The target is Glutaredoxin-C1 from Arabidopsis thaliana.

Target sequence: MGSMFSGNRMSKEEMEVVVNKAKEIVSAYPVVVFSKTYCGYCQRVKQLLTQLGATFKVLELDEMSDGGEIQSALSEWTGQTTVPNVFIKGNHIGGCDRVMETNKQGKLVPLLTEAGAIADNSSQL

Starting binder sequence: EEVELSPREYDMLEDMAAMSEAYVTEETFLKFARIFLRRRGRKLTKKKAKAYLRVFNELLELKRQGKFKKYEHQ

This is the structural model for those sequences.
Amino acid sequence: MGSMFSGNRMSKEEMEVVVNKAKEIVSAYPVVVFSKTYCGYCQRVKQLLTQLGATFKVLELDEMSDGGEIQSALSEWTGQTTVPNVFIKGNHIGGCDRVMETNKQGKLVPLLTEAGAIADNSSQL
Amino acid sequence: EEVELSPREYDMLEDMAAMSEAYVTEETFLKFARIFLRRRGRKLTKKKAKAYLRVFNELLELKRQGKFKKYEHQ
Repeated sequence: MGSMFSGNRMSKEEMEVVVNKAKEIVSAYPVVVFSKTYCGYCQRVKQLLTQLGATFKVLELDEMSDGGEIQSALSEWTGQTTVPNVFIKGNHIGGCDRVMETNKQGKLVPLLTEAGAIADNSSQL
Repeated sequence: EEVELSPREYDMLEDMAAMSEAYVTEETFLKFARIFLRRRGRKLTKKKAKAYLRVFNELLELKRQGKFKKYEHQ
């Protein structure tokens, strides 16, 4: 927030580069969670995905040197500034509230399964 | 003596204040502050905990006054 709040704007060209980087990241893994280590909402999302047996990639933006730029790029690309910021099979799902609602509707496990993040349910009791 | 907070510590506190509903109690706030420090190989001392709480509460007051705004929804 501080560095992004202070008005350090990326140029249009720089923003495009970082947006493309974010797109590459979400394409490389079945599930990507952009997160911060001290974020309670991020922990809730990670706990849910773990409980569902999903494999997911976490990027802790507060531990990355370009985390602020990535967060700005995600905002530019998706309209979501906040963490957690969740993608499944390259598709933007949303933040904590959206993930929890998708799960409540019974739609999250099918999405995770289609993405290859969950083994078939025949192995669970 | 005086505890100086790093830019990353201020960023953490600002984020936590913006997401204050996730840290309703002092205990929950300190739990996550401890996680931040542990991942950096540090422990939360009593002096640092007091400094974190002081800044956090100042940010919450600014938020109540409409002078601080970061995240609108999750």

All structures and outcomes here are computed predictions, and none has been tested in the laboratory.

Q: In the binder's first helix, E14 has no lasting contact with the target, while M19 rests against target C39 and Y41. How does E14→D + M19→F compare with the starting design?

A: Predicted binding is much weaker, so the start remains the running best. The model finds no reliable placement for this candidate. A rigid ring may fit poorly beside target Y41, but neither substitution is tested alone.

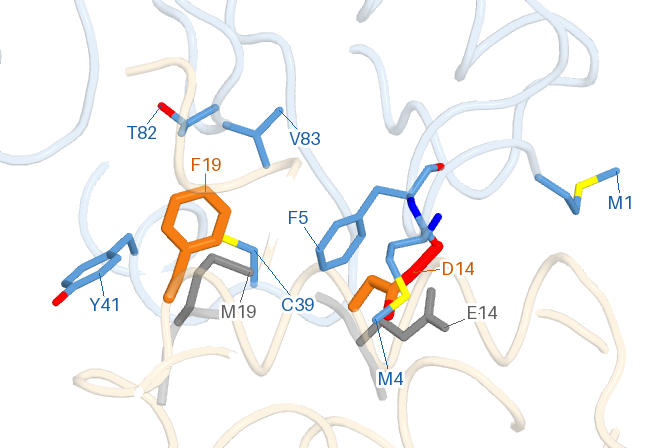
E14→D + M19→F near target C39, Y41 and T82, with old side chains in gray, new ones in orange and target residues in blue. In every panel, a dashed line is a polar contact in that particular model; the text counts only contacts that most of the models share.

Q: Binder loop residue Y23 hydrogen-bonds to the backbone of target Y38 and G40, and binder Y71 lies against target T81 and T82. What follows from Y23→W + Y71→H?

A: The candidate is far less likely to bind, by the model, and is dropped with its docking uncertain. Tryptophan lacks tyrosine's hydroxyl, which may cost the backbone bonds, though Y71→H could also contribute.

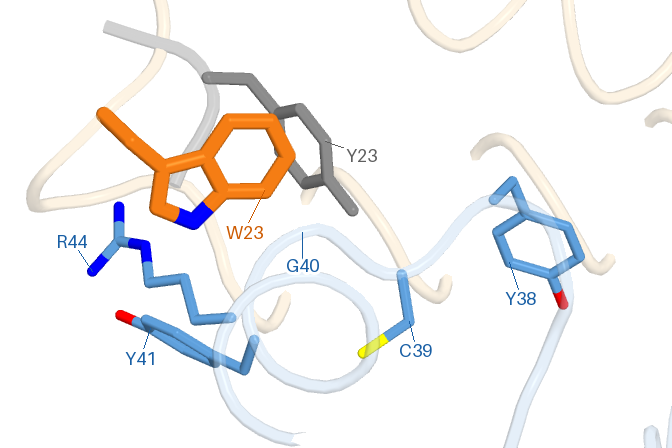
Y23→W, overlaid on the earlier design's pose, beside target Y38, G40 and Y41.

Q: On the binder's first helix, D15 forms a salt bridge with target K36 and both touches and hydrogen-bonds to target Y38. Binder E21 only grazes target Y41. What does D15→K + E21→D do?

A: The pair is computed to be highly unfavorable and is discarded. No dependable complex emerges. A plausible cause is that lysine puts a positive charge beside target K36, turning attraction into repulsion.

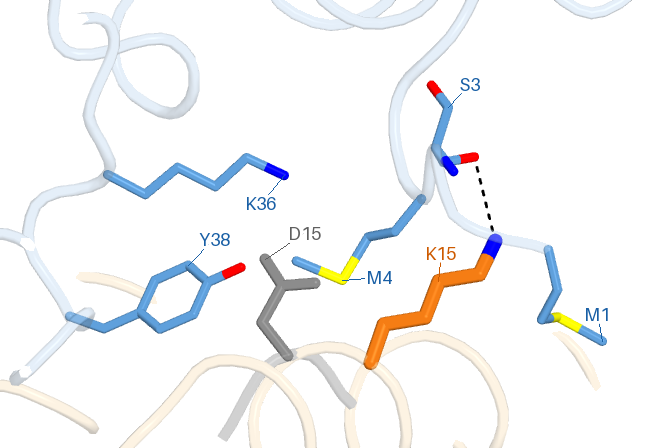
D15→K beside target K36 and Y38.

Q: Binder M19 touches target C39 and Y41. What happens with M19→D alone?

A: Predicted binding is stronger, and this becomes the running best. D19 keeps the contact with target Y41 but not C39, and binder Y71 loses touch with target T82. These contacts do not explain the gain, though a short polar side chain may suit the spot better than a bulky nonpolar one.

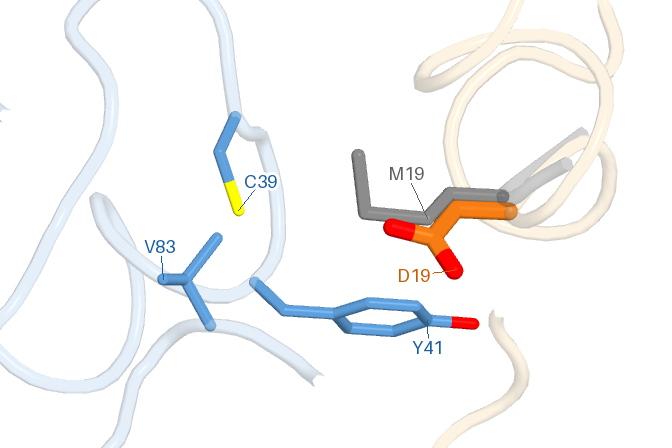
M19→D with target C39, Y41 and V83.

Q: In the binder's second helix, I35 leans on target T37 and F36 on target Y38. How does I35→T + F36→L fare?

A: The modelled interface deteriorates sharply, leaving the running best in place. The binder has no convincing position on the target. Both side chains shrink, which probably removes nonpolar cover from target T37 and Y38.

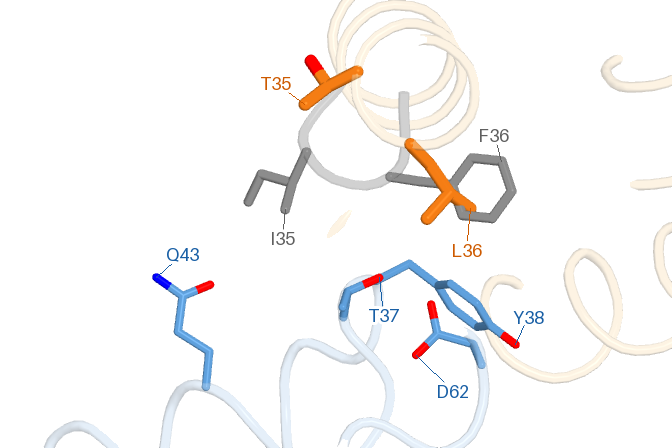
I35→T + F36→L near target T37, Y38 and Q43.

Q: Binder D11, in the first helix, brushes target Y38, while K48 in its third helix and H73 in its tail make no regular contact. What comes of D11→E + K48→R + H73→N?

A: The combination is computed to be favorable, and all three substitutions join the running best. E11 forms a salt bridge with target K36, while R48 and N73 stay off the interface. Glutamate's extra reach is a reasonable explanation, although this candidate does not isolate it.

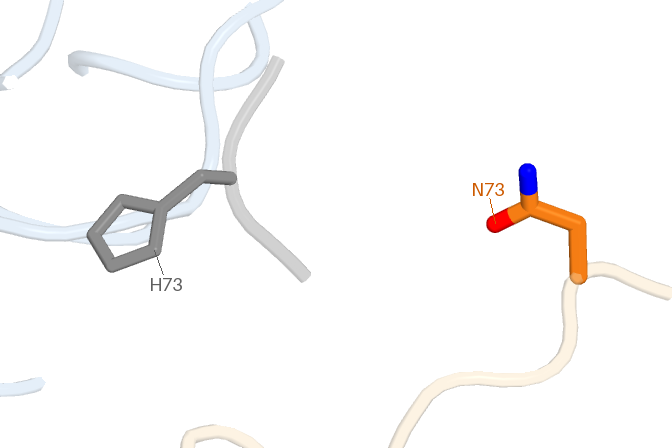
H73→N, with the old binder overlaid on the new pose and no target residue near enough to draw.

Q: From the binder's first helix, R8 hydrogen-bonds to the backbone of target D62 and M64. From its second, F32 sits against target Y38, C39, G40 and Q43. What is the effect of R8→V + F32→Y?

A: Predicted binding becomes far weaker, and neither substitution is kept. V8 has no stable partner, and Y32 keeps the ring's contacts except target C39. The lost hydrogen bonds, a hydroxyl added in a snug site, or both may be responsible.

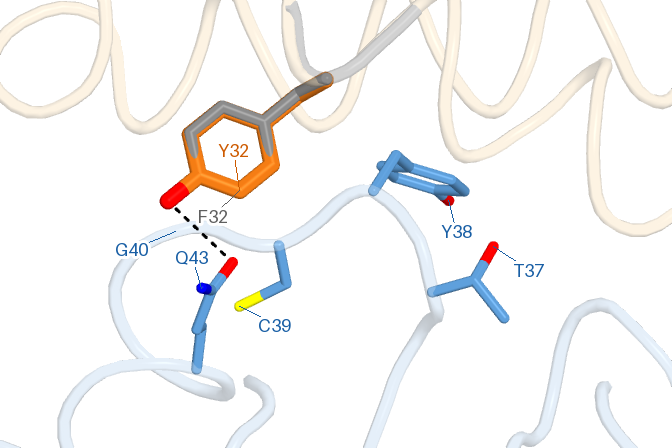
F32→Y among target Y38, C39, G40 and Q43.

Q: Binder R39, in the second helix, lies along target T37 and E63 and forms a salt bridge with the latter. Where does R39→M lead?

A: By the model, this candidate is much less likely to bind, so R39 stays. No trustworthy bound arrangement is found. Methionine is long and flexible but uncharged, which suggests that packing alone cannot replace the pairing with target E63.

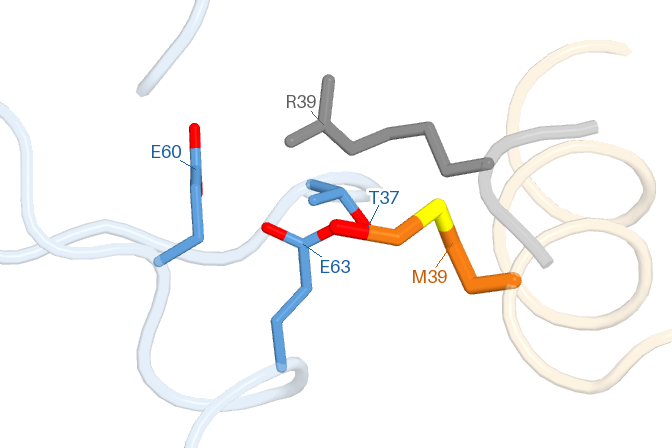
R39→M near target T37, E60 and E63.

Q: Binder D15 engages target K36 and Y38, binder Y23 bonds to the backbone of target Y38 and G40, and binder F36 rests on target Y38. How does the model judge D15→E + Y23→E + F36→R?

A: The trio is computed to be very unfavorable and is set aside. The binder's placement becomes unreliable. Three partners of target Y38 change at once, and trading two aromatic rings for charged groups probably undoes the packing around it, though the blame cannot be divided.

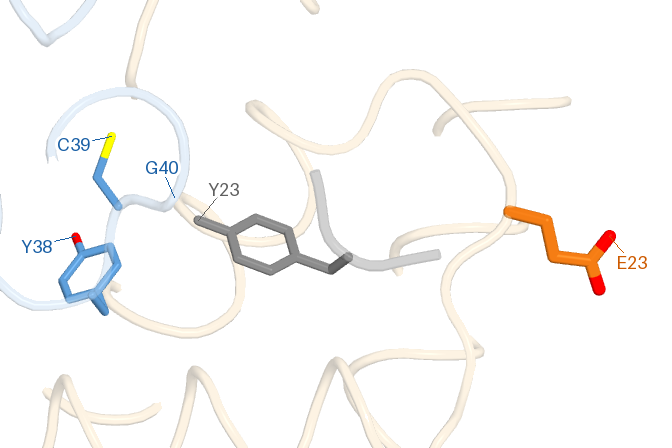
Y23→E, overlaid on the earlier design's pose, beside target Y38, C39 and G40.

Q: Binder R8 reaches the backbone of target D62 and M64. What does R8→K change?

A: Predicted binding is about the same, and the running best keeps R8. K8 makes only glancing contact with target D62. The arginine's backbone bonds therefore seem dispensable, at least while a positive charge remains here.

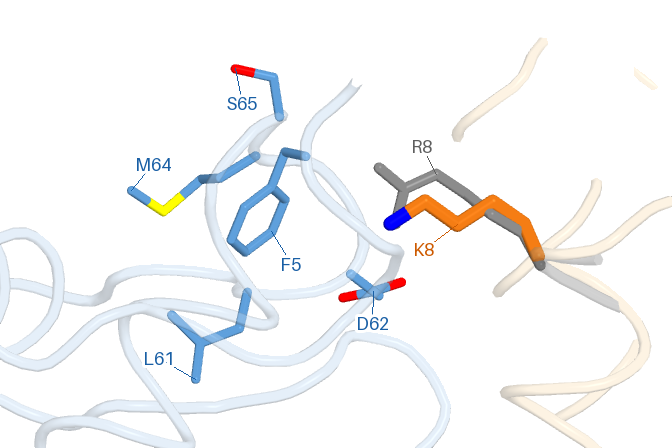
R8→K near target L61, D62 and M64.

Q: The ring of binder F32 spans target Y38, C39, G40 and Q43. What results from F32→A?

A: The modelled interface deteriorates greatly, and F32 is retained. A32 hardly reaches target Y38, and the binder shifts position. Binder A22 comes away from target Y41, and binder Y23 loses both its hydrogen bond and its packing with target G40. The ring appears to seat the binder so that other residues can reach their partners.

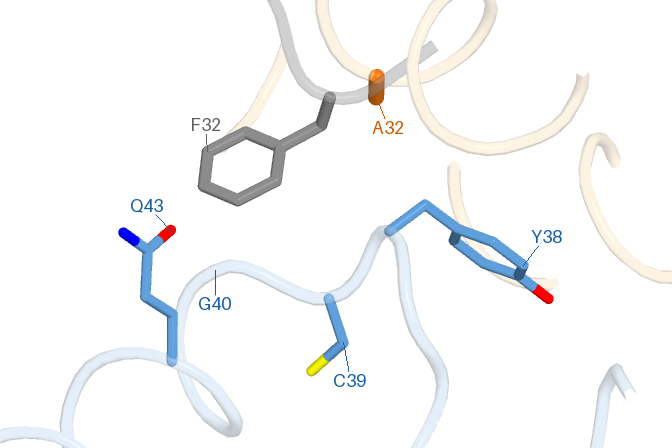
F32→A with target Y38, C39, G40 and Q43.

Q: Binder E11 makes a salt bridge with target K36. How does E11→Y turn out?

A: Predicted binding is much weaker, so the glutamate stays. Y11 hydrogen-bonds to target K36, but a neutral hydroxyl on a bulky ring seems a poor substitute for a negative charge that can reach the lysine.

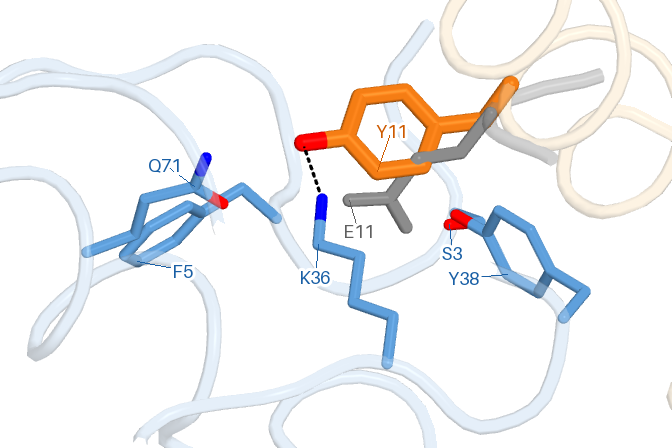
E11→Y near target K36, Y38 and Q71.

Q: Binder F32 covers target Y38, C39, G40 and Q43, and one helical turn away, binder I35 meets target T37. What about F32→Y + I35→E?

A: The model makes this candidate far less likely to bind, and it is rejected. Y32 touches only target Y38, and E35 finds no lasting partner. Binder A22 and Y23 also stop packing against target Y41 and G40, respectively. Both candidates carrying F32→Y fare badly, which casts suspicion on the hydroxyl, but a charge in place of nonpolar I35 could equally be at fault here.

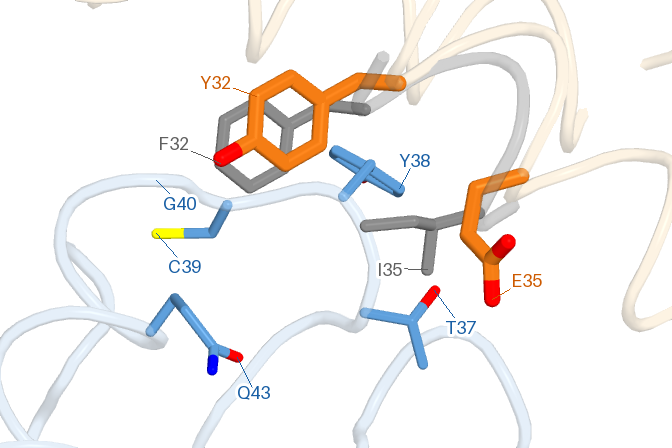
F32→Y + I35→E beside target T37, Y38, G40 and Q43.

Q: Binder R40, in the second helix, holds target D62 through a salt bridge and a hydrogen bond to its backbone. What does R40→E do?

A: The substitution is computed to be strongly unfavorable and is not carried forward. E40 has no persistent contact, and a new hydrogen bond from binder E21 to target Y41 does not compensate. The acidic pair of target D62 and E63 probably repels the glutamate.

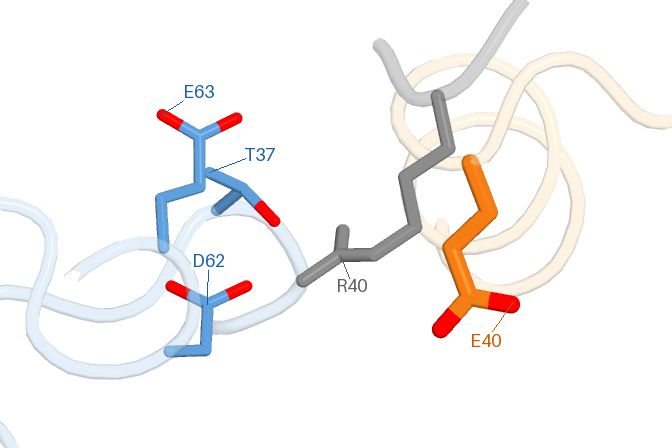
R40→E near target T37, D62 and E63.

Q: Binder P7, in the first helix, has no regular target contact, binder E21 skims target Y41, and binder R40 pairs with target D62. What follows from P7→E + E21→L + R40→M?

A: Predicted binding is far weaker, and the running best is unchanged. The model cannot place this candidate with any assurance. Losing the positive charge at binder position 40 is a likely cause, consistent with R40→E, although the other two substitutions may contribute.

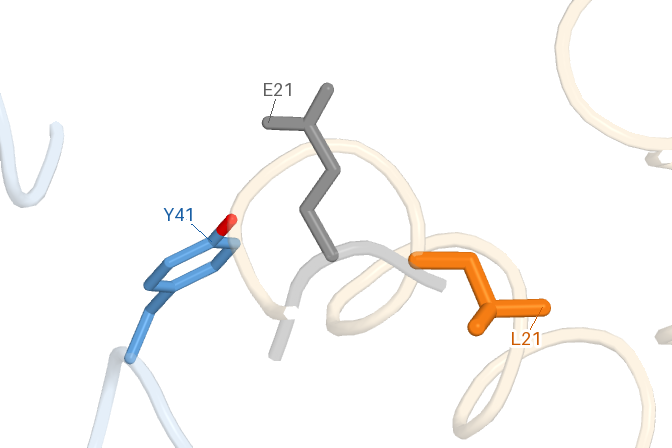
E21→L, overlaid on the earlier design's pose, beside target Y41.

Q: Binder A22, in the first helix, touches target Y41, while binder R38, in the second, makes no consistent contact. How does A22→M + R38→E fare?

A: The modelled interface improves, and both substitutions enter the running best. M22 lies against target G40 and R44 as well as Y41, while E38 remains without a partner. The longer side chain plausibly covers surface that alanine cannot reach, but an effect of the charge reversal is not ruled out.

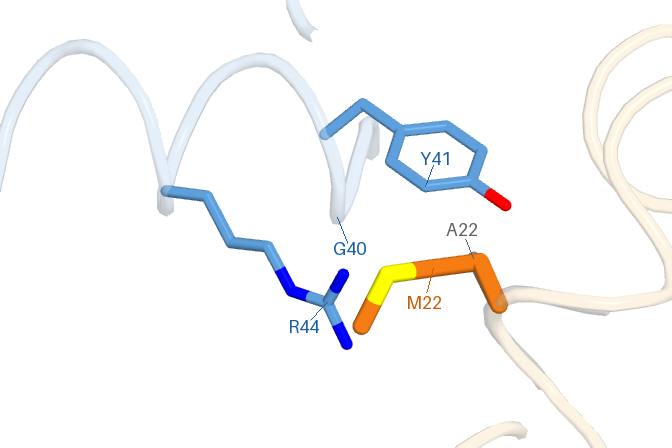
A22→M with target G40, Y41 and R44.

Q: Binder E11 pairs with target K36, binder M22 rests on target G40, Y41 and R44, and binder K31, in the second helix, just grazes target Q43. What comes of E11→A + M22→I + K31→A?

A: Predicted binding is weaker, so none of the three is kept. A11 only brushes target Y38, I22 meets the same three residues as methionine, and A31 has no lasting contact. The lost salt bridge to target K36 is the most evident explanation and agrees with E11→Y, though it is not isolated here.

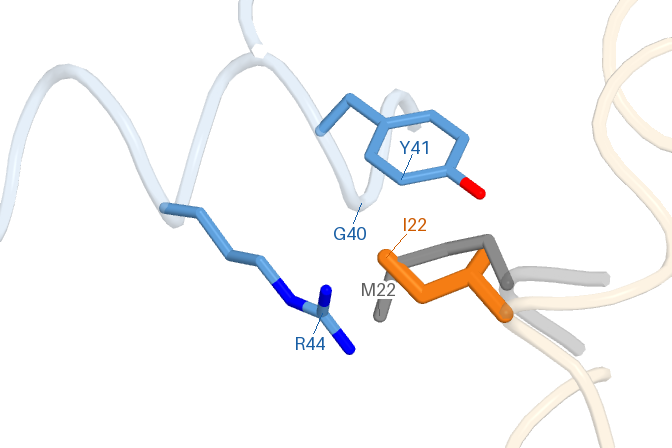
M22→I with target G40, Y41 and R44.

The best design overall carries D11→E + M19→D + A22→M + R38→E + K48→R + H73→N. Its predicted binding is far stronger than that of the start, and the model is confident of its interface.

Final binder sequence: EEVELSPREYEMLEDMAADSEMYVTEETFLKFARIFLERRGRKLTKKRAKAYLRVFNELLELKRQGKFKKYENQ

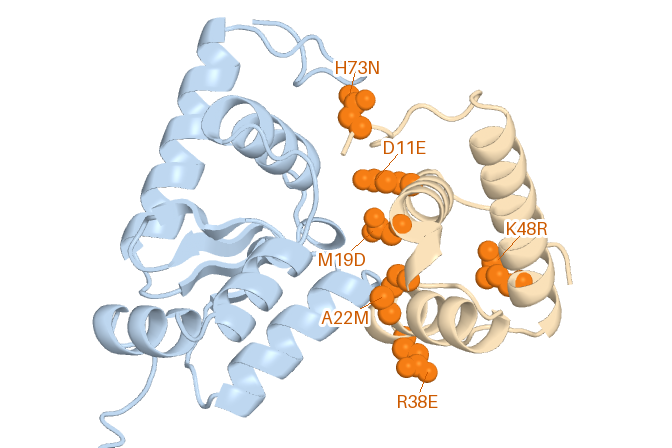
The whole final complex, with the target in pale blue, the binder in pale orange and side chains that differ from the start as orange spheres.

The predictions favor a binder that surrounds target Y38 and its neighbors with nonpolar side chains. Binder M12, M16, F32 and F36 all meet that tyrosine, I35 covers target T37, and Y23 hydrogen-bonds to the backbone of target Y38 and G40. The evidence is clearest for phenylalanine at binder position 32, where alanine alone is very costly. Beside target Y41, the model prefers aspartate to methionine at binder position 19, and a longer nonpolar side chain at 22 may help.

Around this core, the predictions favor complementary charges: acidic residues at binder positions 11 and 15 for target K36, and arginines at 39 and 40 for target E63 and D62. Binder position 8 accepts arginine or lysine. By the model, the things to avoid are neutralizing or reversing the charges in those salt bridges, and shrinking or adding polarity to the nonpolar residues that cover target T37 and Y38.